Q: What chemical problem does this site pose for a nanobody?

A: The target, a DUF6950 family protein from the Rhizobium/Agrobacterium group, offers a largely nonpolar, helical surface with charged residues to one side. A binder has to cover small and bulky side chains alike without stranding polar groups against them. All structures and outcomes here come from computer prediction, not measurement.

Q: The target sequence is: MMCIEGALRAYVEAAEKQPVVWGESDCSAWAAKWVGAFHGRKLSVPHWRSQVEARQLIAEAGSLAALWTKVLSEYGLQQRYGAPEAGDVGIIETQVAGQVGVIFIHDALVVWRGEPAGARFLRPHPKAIVKVWALI

The starting nanobody, numbered sequentially along its chain, is: EVQLQASGGGLVQPGGSLRLSCAASGIISGIRLTSWYRQAPGKQREVVATIFRGGITLYQDSVEGRFTISRDMAKNTVYLQMNSLKPEDTAVYFCNALALGSRAREYWGQGTQVTVSS

Folding the sequences together gives this model.
């Protein structure tokens, strides 16, 4: 647990210094890189270069959660139905941005890439947690 | 019980260099990440560098550009090359690893003292 939390802290700190680039370091790409780095193999994700392209991919899948479900099930991550654990990835519902992809830290605190740069932190209401996938 | 052991510490002048080694007392399969931590007197233990199974490395801001974490796959050893050492780098350094087998296991060990002083 401590080593995941330590690595995740460093991952967040590195992101805080970098701009958000669609398709490379947006909330979905950033979470995918976390999972891929941890397990030592890349996720098979569709490519997008803009917010418009991302929204089109999401619409074709039906939702961000549906898109993540397809990608992560092919990767072999299992859905977690209990309390999220540090390093887990998932989808939360927000009023302003709709669904966003996040990484779980501790006590259901989440982090994701906020535009134009950096990281945003939130402790979502349990009802706002749409899906969680176990990192381990 | 398998434990990690950090070694290679010592007394060095500001601007000097040291290379730390992290070795296990036995076989650990399925390592996903290895991290170096340090703890200065009166402070909380903090992560300074991490290497993932996929080879990606991450560093604390205060050491980036000066410290390099690396892995020798043949020796199953992780290193921390510390250059341009400063007095504020004085601490006990520990290594830690997370491995996945039938279940997740976290490995720690005793640290090695690094002292940077004139």
């Amino acid at each position: 647990m401590m080593c995941i939390e330590g690595a995740l802290r460093a991952y967040v700190e590195a992101a805080e210094k970098q701009p958000v680039v669609w398709g490379e370091s947006d909330c979905s790409a950033w979470a995918a890189k976390w999972v891929g780095a941890f397990h030592g193999r890349k996720l098979s994700v569709p490519h997008w270069r803009s917010q418009v392209e991302a929204r089109q991919l999401i619409a074709e899948a039906g939702s961000l959660a549906a898109l993540w479900t397809k990608v992560l099930s092919e990767y072999g991550l299992q859905q977690r139905y209990g309390a999220p654990e540090a390093g887990d990835v998932g989808i939360i519902e927000t009023q302003v941005a709709g669904q966003v992809g996040v990484i779980f830290i501790h006590d259901a605190l989440v982090v994701w890439r906020g535009e134009p740069a950096g990281a945003r932190f939130l402790r979502p209401h349990p009802k706002a947690i749409v899906k969680v996938w176990a990192l381990i | 019980e398998v434990q990690l052991q950090a070694s290679g510490g010592g007394l060095v002048q500001p601007g000097g260099s040291l290379r730390l080694s992290c070795a296990a007392s036995g076989i650990i399969s399925g390592i996903r990440l290895t991290s170096w931590y340090r703890q200065a007197p009166g402070k909380q233990r903090e992560v300074v560098a991490t290497i993932f199974r996929g080879g990606i490395t991450l560093y604390q801001d205060s050491v980036e550009g000066r410290f390099t974490i690396s892995r020798d796959m043949a020796k199953n050893t992780v290193y921390l090359q510390m250059n341009s050492l400063k007095p504020e780098d004085t601490a006990v350094y520990f290594c830690n690893a997370l491995a996945l087998g039938s279940r997740a296991r976290e490995y720690w060990g005793q640290g090695t003292q690094v002292t940077v002083s004139s």

What does changing binder Ile56 to Leu do?

A: It is expected to enhance affinity greatly. In CDR2, Ile56 touches only target Ala37, while Leu also reaches Tyr11. Branching farther from the backbone may help it span the two. Binder Leu33 and Arg53 also gain contacts with target Ile4 and His39, respectively. This mutant becomes the template, the design on which further mutations are made.

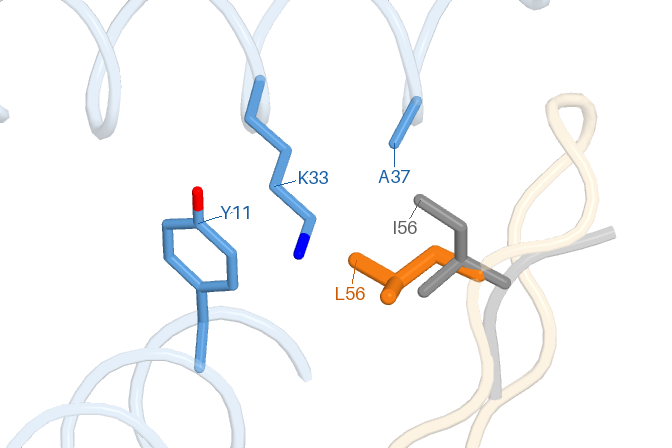
Ile56 to Leu beside target Tyr11, Lys33 and Ala37, with the old side chain gray, the new one orange and target residues blue. In every panel, a dashed line is a polar contact in that particular model; the text goes by what most predictions agree on, which may be fewer bonds.

Q: What about binder Leu33 to Lys, in CDR1?

A: A large drop in affinity is expected, so Leu stays. It lies against target Cys3, Ile4, Ala7 and Phe38, whereas the Lys mutant cannot be placed with confidence. That nonpolar patch probably offers nothing to compensate a buried charge.

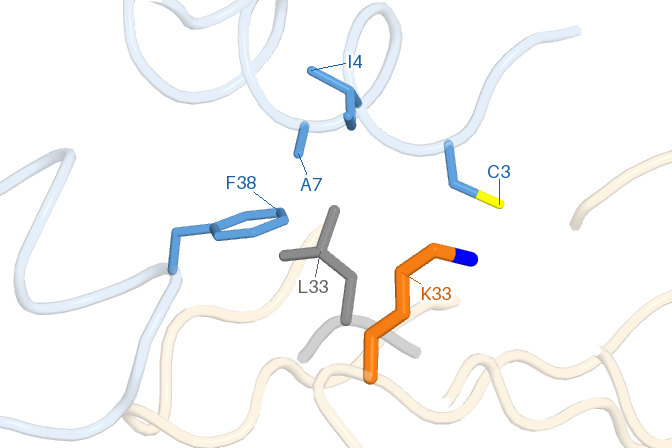
Leu33 to Lys, with target Cys3, Ile4, Ala7 and Phe38.

Q: And binder Leu98 to Ile, in CDR3?

A: This is expected to reduce affinity sharply. Leu contacts target Met1, Cys3, Ile4 and Phe38. Ile trades Met1 for Met2 and loses Phe38, while binder Tyr37 loses its hydrogen bond to the Met2 backbone. Since the two side chains are isomers, shape seems to matter here. The template keeps Leu.

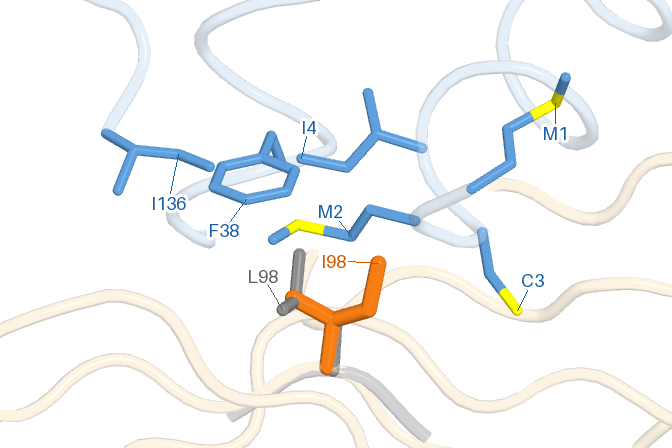
Leu98 to Ile, with target Met1, Met2, Cys3, Ile4, Phe38 and Ile136.

Q: How does binder Ala104 to Met fare?

A: Predicted affinity falls steeply, and Ala remains. This CDR3 residue touches target Ile136, and Met adds Phe38. However, binder Leu33 loses target Ile4, and binder Tyr37 loses its packing and hydrogen bond with Met2. The longer side chain may gain its contact by unsettling others.

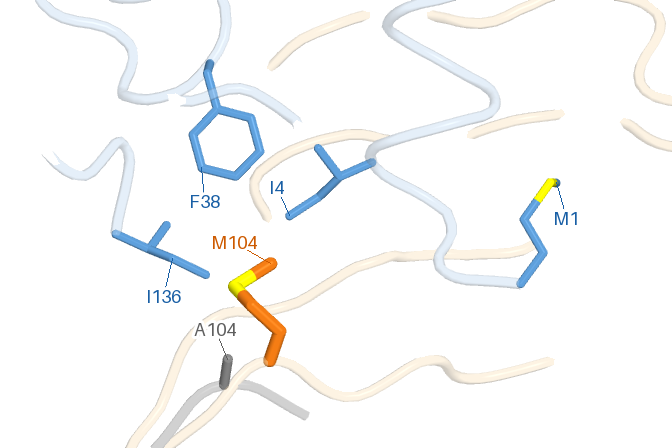
Ala104 to Met, with target Met1, Ile4, Phe38 and Ile136.

Q: What happens with binder Gly54 to Phe, in CDR2?

A: Much lower affinity is expected. Gly54 forms a backbone-to-backbone hydrogen bond with target Ala37. Phe rests on target Gly40 but loses that bond, and neighboring binder Arg53 loses His39. Glycine plausibly allows a close approach that a large side chain prevents, and it stays in the template.

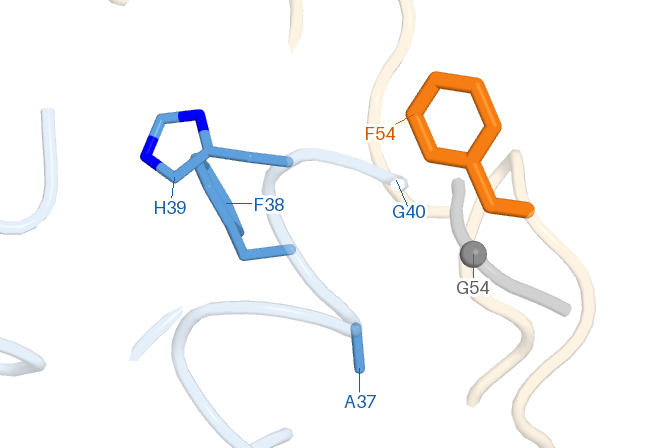
Gly54 to Phe, with target Ala37, Phe38, His39 and Gly40.

Q: What of binder Phe52 to Leu, in the same loop?

A: The mutation is expected to enhance affinity. Phe covers target Ala7, Trp34, Ala37 and Phe38, and Leu retains all but Ala7. Binder Arg53 gains a backbone hydrogen bond with Ala37, although binder Tyr37 loses hold of Met2. Leu may let the loop settle closer while still reaching Trp34. It joins Leu56 in the template.

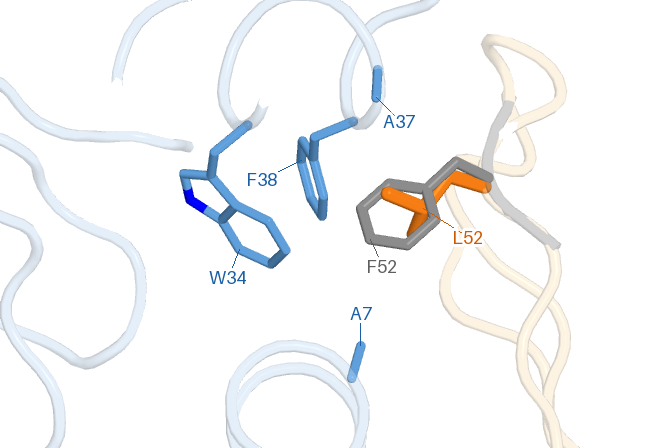
Phe52 to Leu, with target Ala7, Trp34, Ala37 and Phe38.

Q: And binder Arg53 to Lys?

A: Expected affinity is about the same, so Arg is kept. Both lie along target His39 and Gly40, though Lys lacks the hydrogen bonds to the backbones of Ala37 and His39. A long, positively charged side chain of either kind appears adequate.

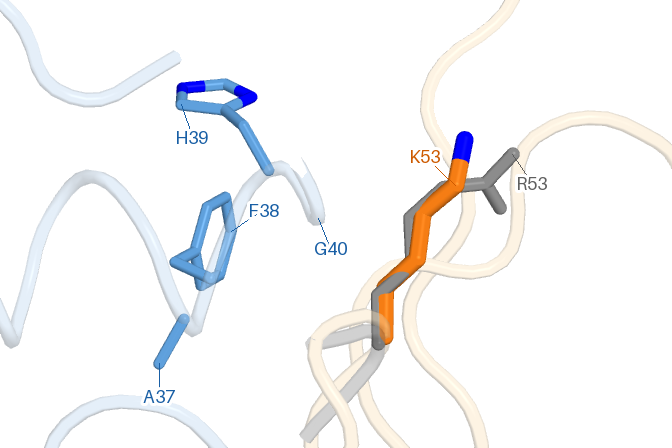
Arg53 to Lys, with target Ala37, Phe38, His39 and Gly40.

Q: What does binder Leu58 to Trp do, in CDR2?

A: It is expected to reduce affinity. Leu sits on target Ala7, Ala10 and Tyr11. Trp loses Tyr11, instead touching Gly6 and hydrogen bonding to its backbone. The pose shifts, and binder Arg53 and Leu56 both lose their links to Ala37. The ring seems too bulky for the original fit, and Leu stays.

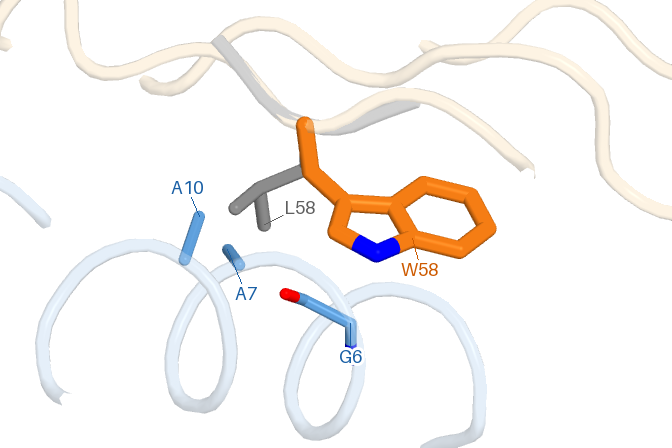
Leu58 to Trp, with target Gly6, Ala7 and Ala10, and the old binder laid onto the new pose.

Q: How about binder Leu33 to Ile?

A: Little change in affinity is predicted. In this template Leu touches target Cys3, whereas Ile touches Ile4 and Phe38. Binder Leu52 loses Phe38, while binder Tyr37 regains Met2. Together with the Lys mutant, this suggests that nonpolar character matters more here than branching. The template is unchanged.

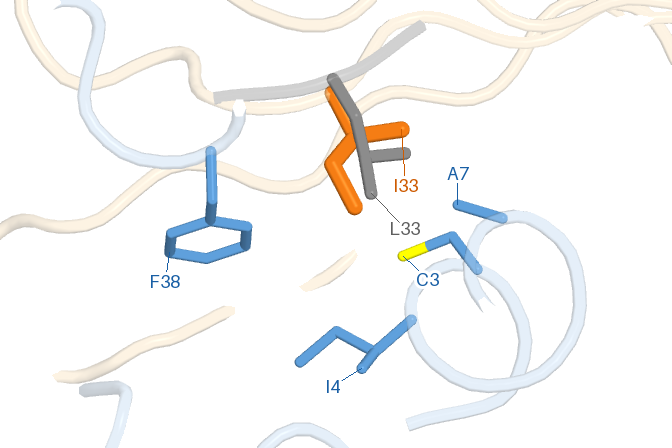
Leu33 to Ile, with target Cys3, Ile4, Ala7 and Phe38.

Q: And binder Leu58 to Tyr?

A: A large loss of affinity is expected, so Leu remains. Tyr keeps target Ala7 and Ala10, adds Gly6 and hydrogen bonds to Arg9, but gives up Tyr11. As with Trp, binder Val47 loses Gly6, and Arg53 and Leu56 lose Ala37. For both rings, a new hydrogen bond apparently fails to repay the disturbed packing.

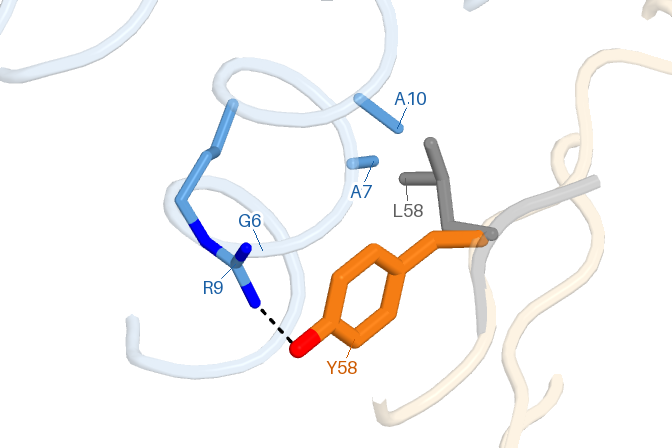
Leu58 to Tyr, with target Gly6, Ala7, Arg9 and Ala10, and the old binder laid onto the new pose.

Q: What about binder Asn96 to Ile, in CDR3?

A: Higher affinity is expected, and Ile enters the template. Both residues only graze target Cys3, so direct contact does not explain the gain. Elsewhere, binder Tyr37 packs against target Met2 again, and both Tyr37 and binder Glu106 form hydrogen bonds to its backbone. Ile may help position these residues indirectly.

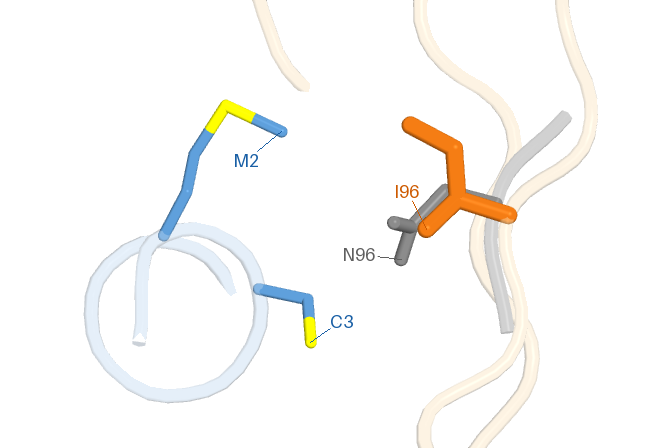
Asn96 to Ile, with target Met2 and Cys3.

Q: How does binder Leu52 to Ile turn out?

A: It is expected to reduce affinity greatly. Ile keeps target Ala37 and Phe38 but misses Trp34, which both Leu and Phe reach. Binder Arg32, Leu56 and Leu98 also lose contacts. Branching next to the backbone probably fits this spot poorly, and Leu is retained.

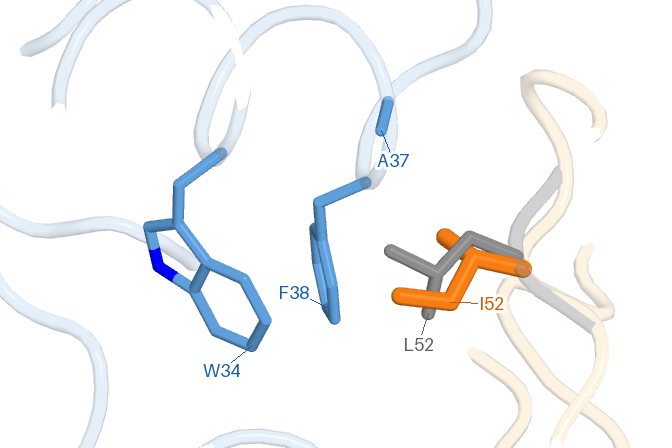
Leu52 to Ile, with target Trp34, Ala37 and Phe38.

Q: What does binder Arg53 to Lys do now that Ile96 is present?

A: Again, predicted affinity hardly moves, and Arg stays. Lys preserves the packing on target His39 and Gly40, while the backbone hydrogen bond to Ala37 disappears and binder Leu56 loses target Lys33. Neither loss appears decisive by itself.

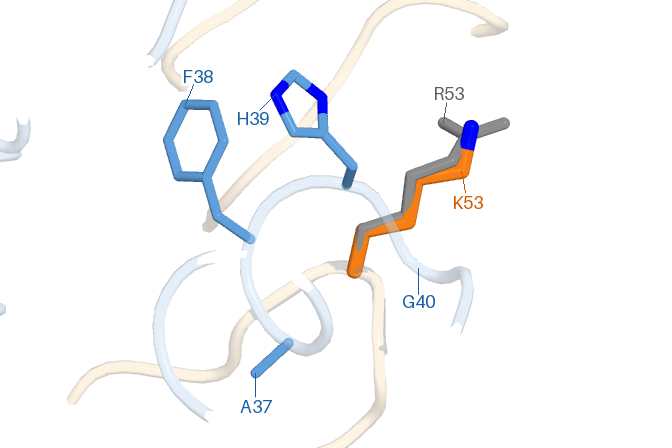
Arg53 to Lys in the Ile96 template, with target Ala37, Phe38, His39 and Gly40.

Q: And binder Leu98 to Ala?

A: That is expected to reduce affinity. Where Leu spans target Met1, Cys3, Ile4 and Phe38, Ala just brushes Cys3, presumably leaving a gap. Like Ile, it fails to reach Phe38. The template keeps Leu.

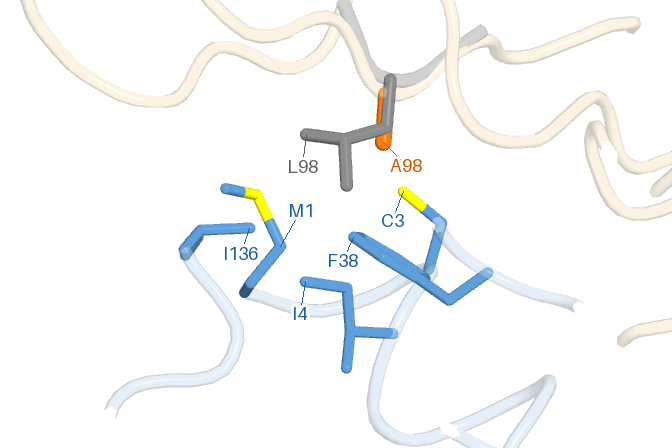
Leu98 to Ala, with target Met1, Cys3, Ile4, Phe38 and Ile136.

Q: What about binder Thr50 to Ser, in CDR2?

A: Affinity is expected to stay roughly level, so Thr remains. Thr rests against target Ala7, which Ser scarcely reaches without the methyl group. Binder Leu33 picks up Ala7, perhaps compensating, though Leu56 and Leu98 each lose a contact.

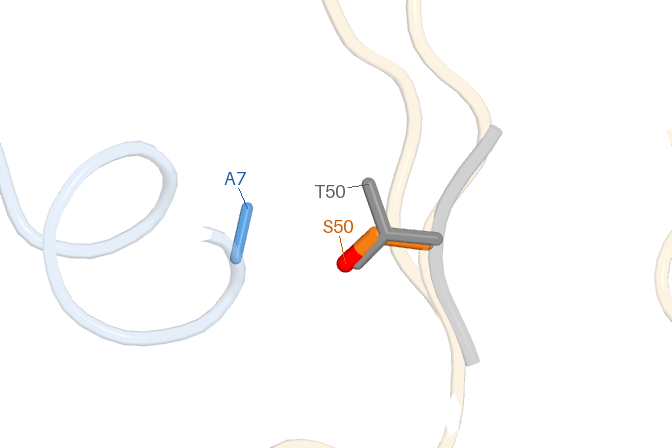
Thr50 to Ser, with target Ala7.

Q: And binder Leu52 to Asp?

A: The prediction is a severe loss of affinity, and Leu stays. Leu nestles against target Trp34, Ala37 and Phe38, but the Asp mutant yields no reliable pose. A carboxylate would probably shed water there without finding a partner.

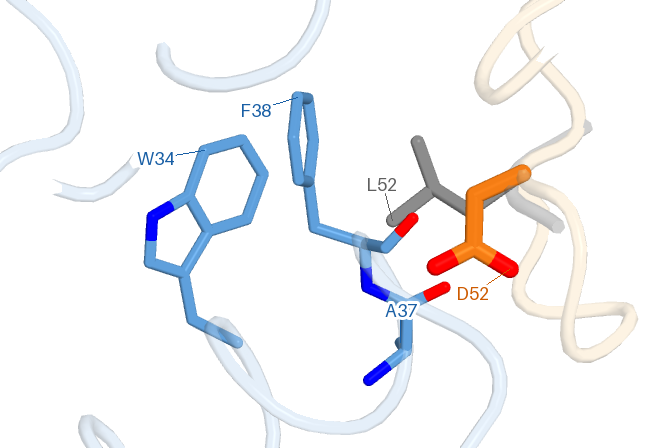
Leu52 to Asp, with target Trp34, Ala37 and Phe38, and the mutant laid onto the template's pose.

Q: Which design comes out best overall?

A: The template carrying Ile56 to Leu, Phe52 to Leu and Asn96 to Ile. It is expected to have much higher affinity than the starting nanobody, and its interface is modelled with confidence.

Its sequence is: EVQLQASGGGLVQPGGSLRLSCAASGIISGIRLTSWYRQAPGKQREVVATILRGGLTLYQDSVEGRFTISRDMAKNTVYLQMNSLKPEDTAVYFCIALALGSRAREYWGQGTQVTVSS

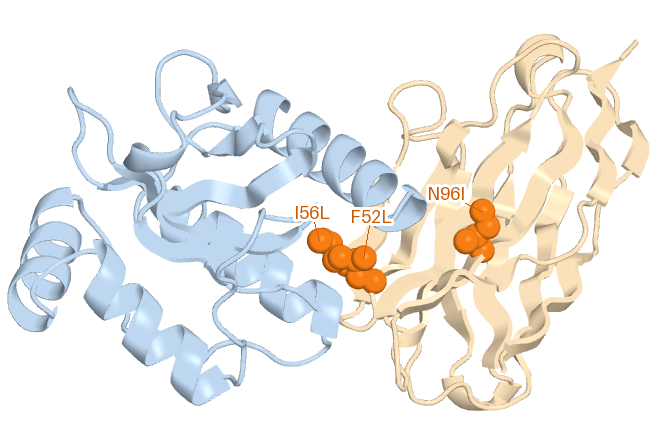
The final complex, with the target pale blue, the binder pale orange and the side chains that differ from the start as orange spheres.

Q: What does this target want from a binder?

A: The predictions favor closely fitted aliphatic side chains, especially four binder leucines: Leu52 against target Trp34, Ala37 and Phe38; Leu56 between Tyr11 and Ala37; Leu58 on Ala7, Ala10 and Tyr11; and Leu98 across Met1, Cys3, Ile4 and Phe38. They also favor Ile at binder position 96, Gly at 54 and Ala at 104. Position 33 accepts Leu or Ile, 53 Arg or Lys, and 50 Thr or Ser.

Binder Tyr37 and Glu106 hydrogen bond to the backbone near the target's N terminus, and binder Asp61 and Glu64 form salt bridges with target Lys17, though no mutant changes those residues.

The predictions disfavor Lys at binder position 33, Asp at 52, Ile in place of Leu at 52, 56 or 98, Ala at 98, and added bulk at 54, 58 or 104. Here a side chain that preserves its neighbors' contacts tends to fare better than one that adds its own at their expense.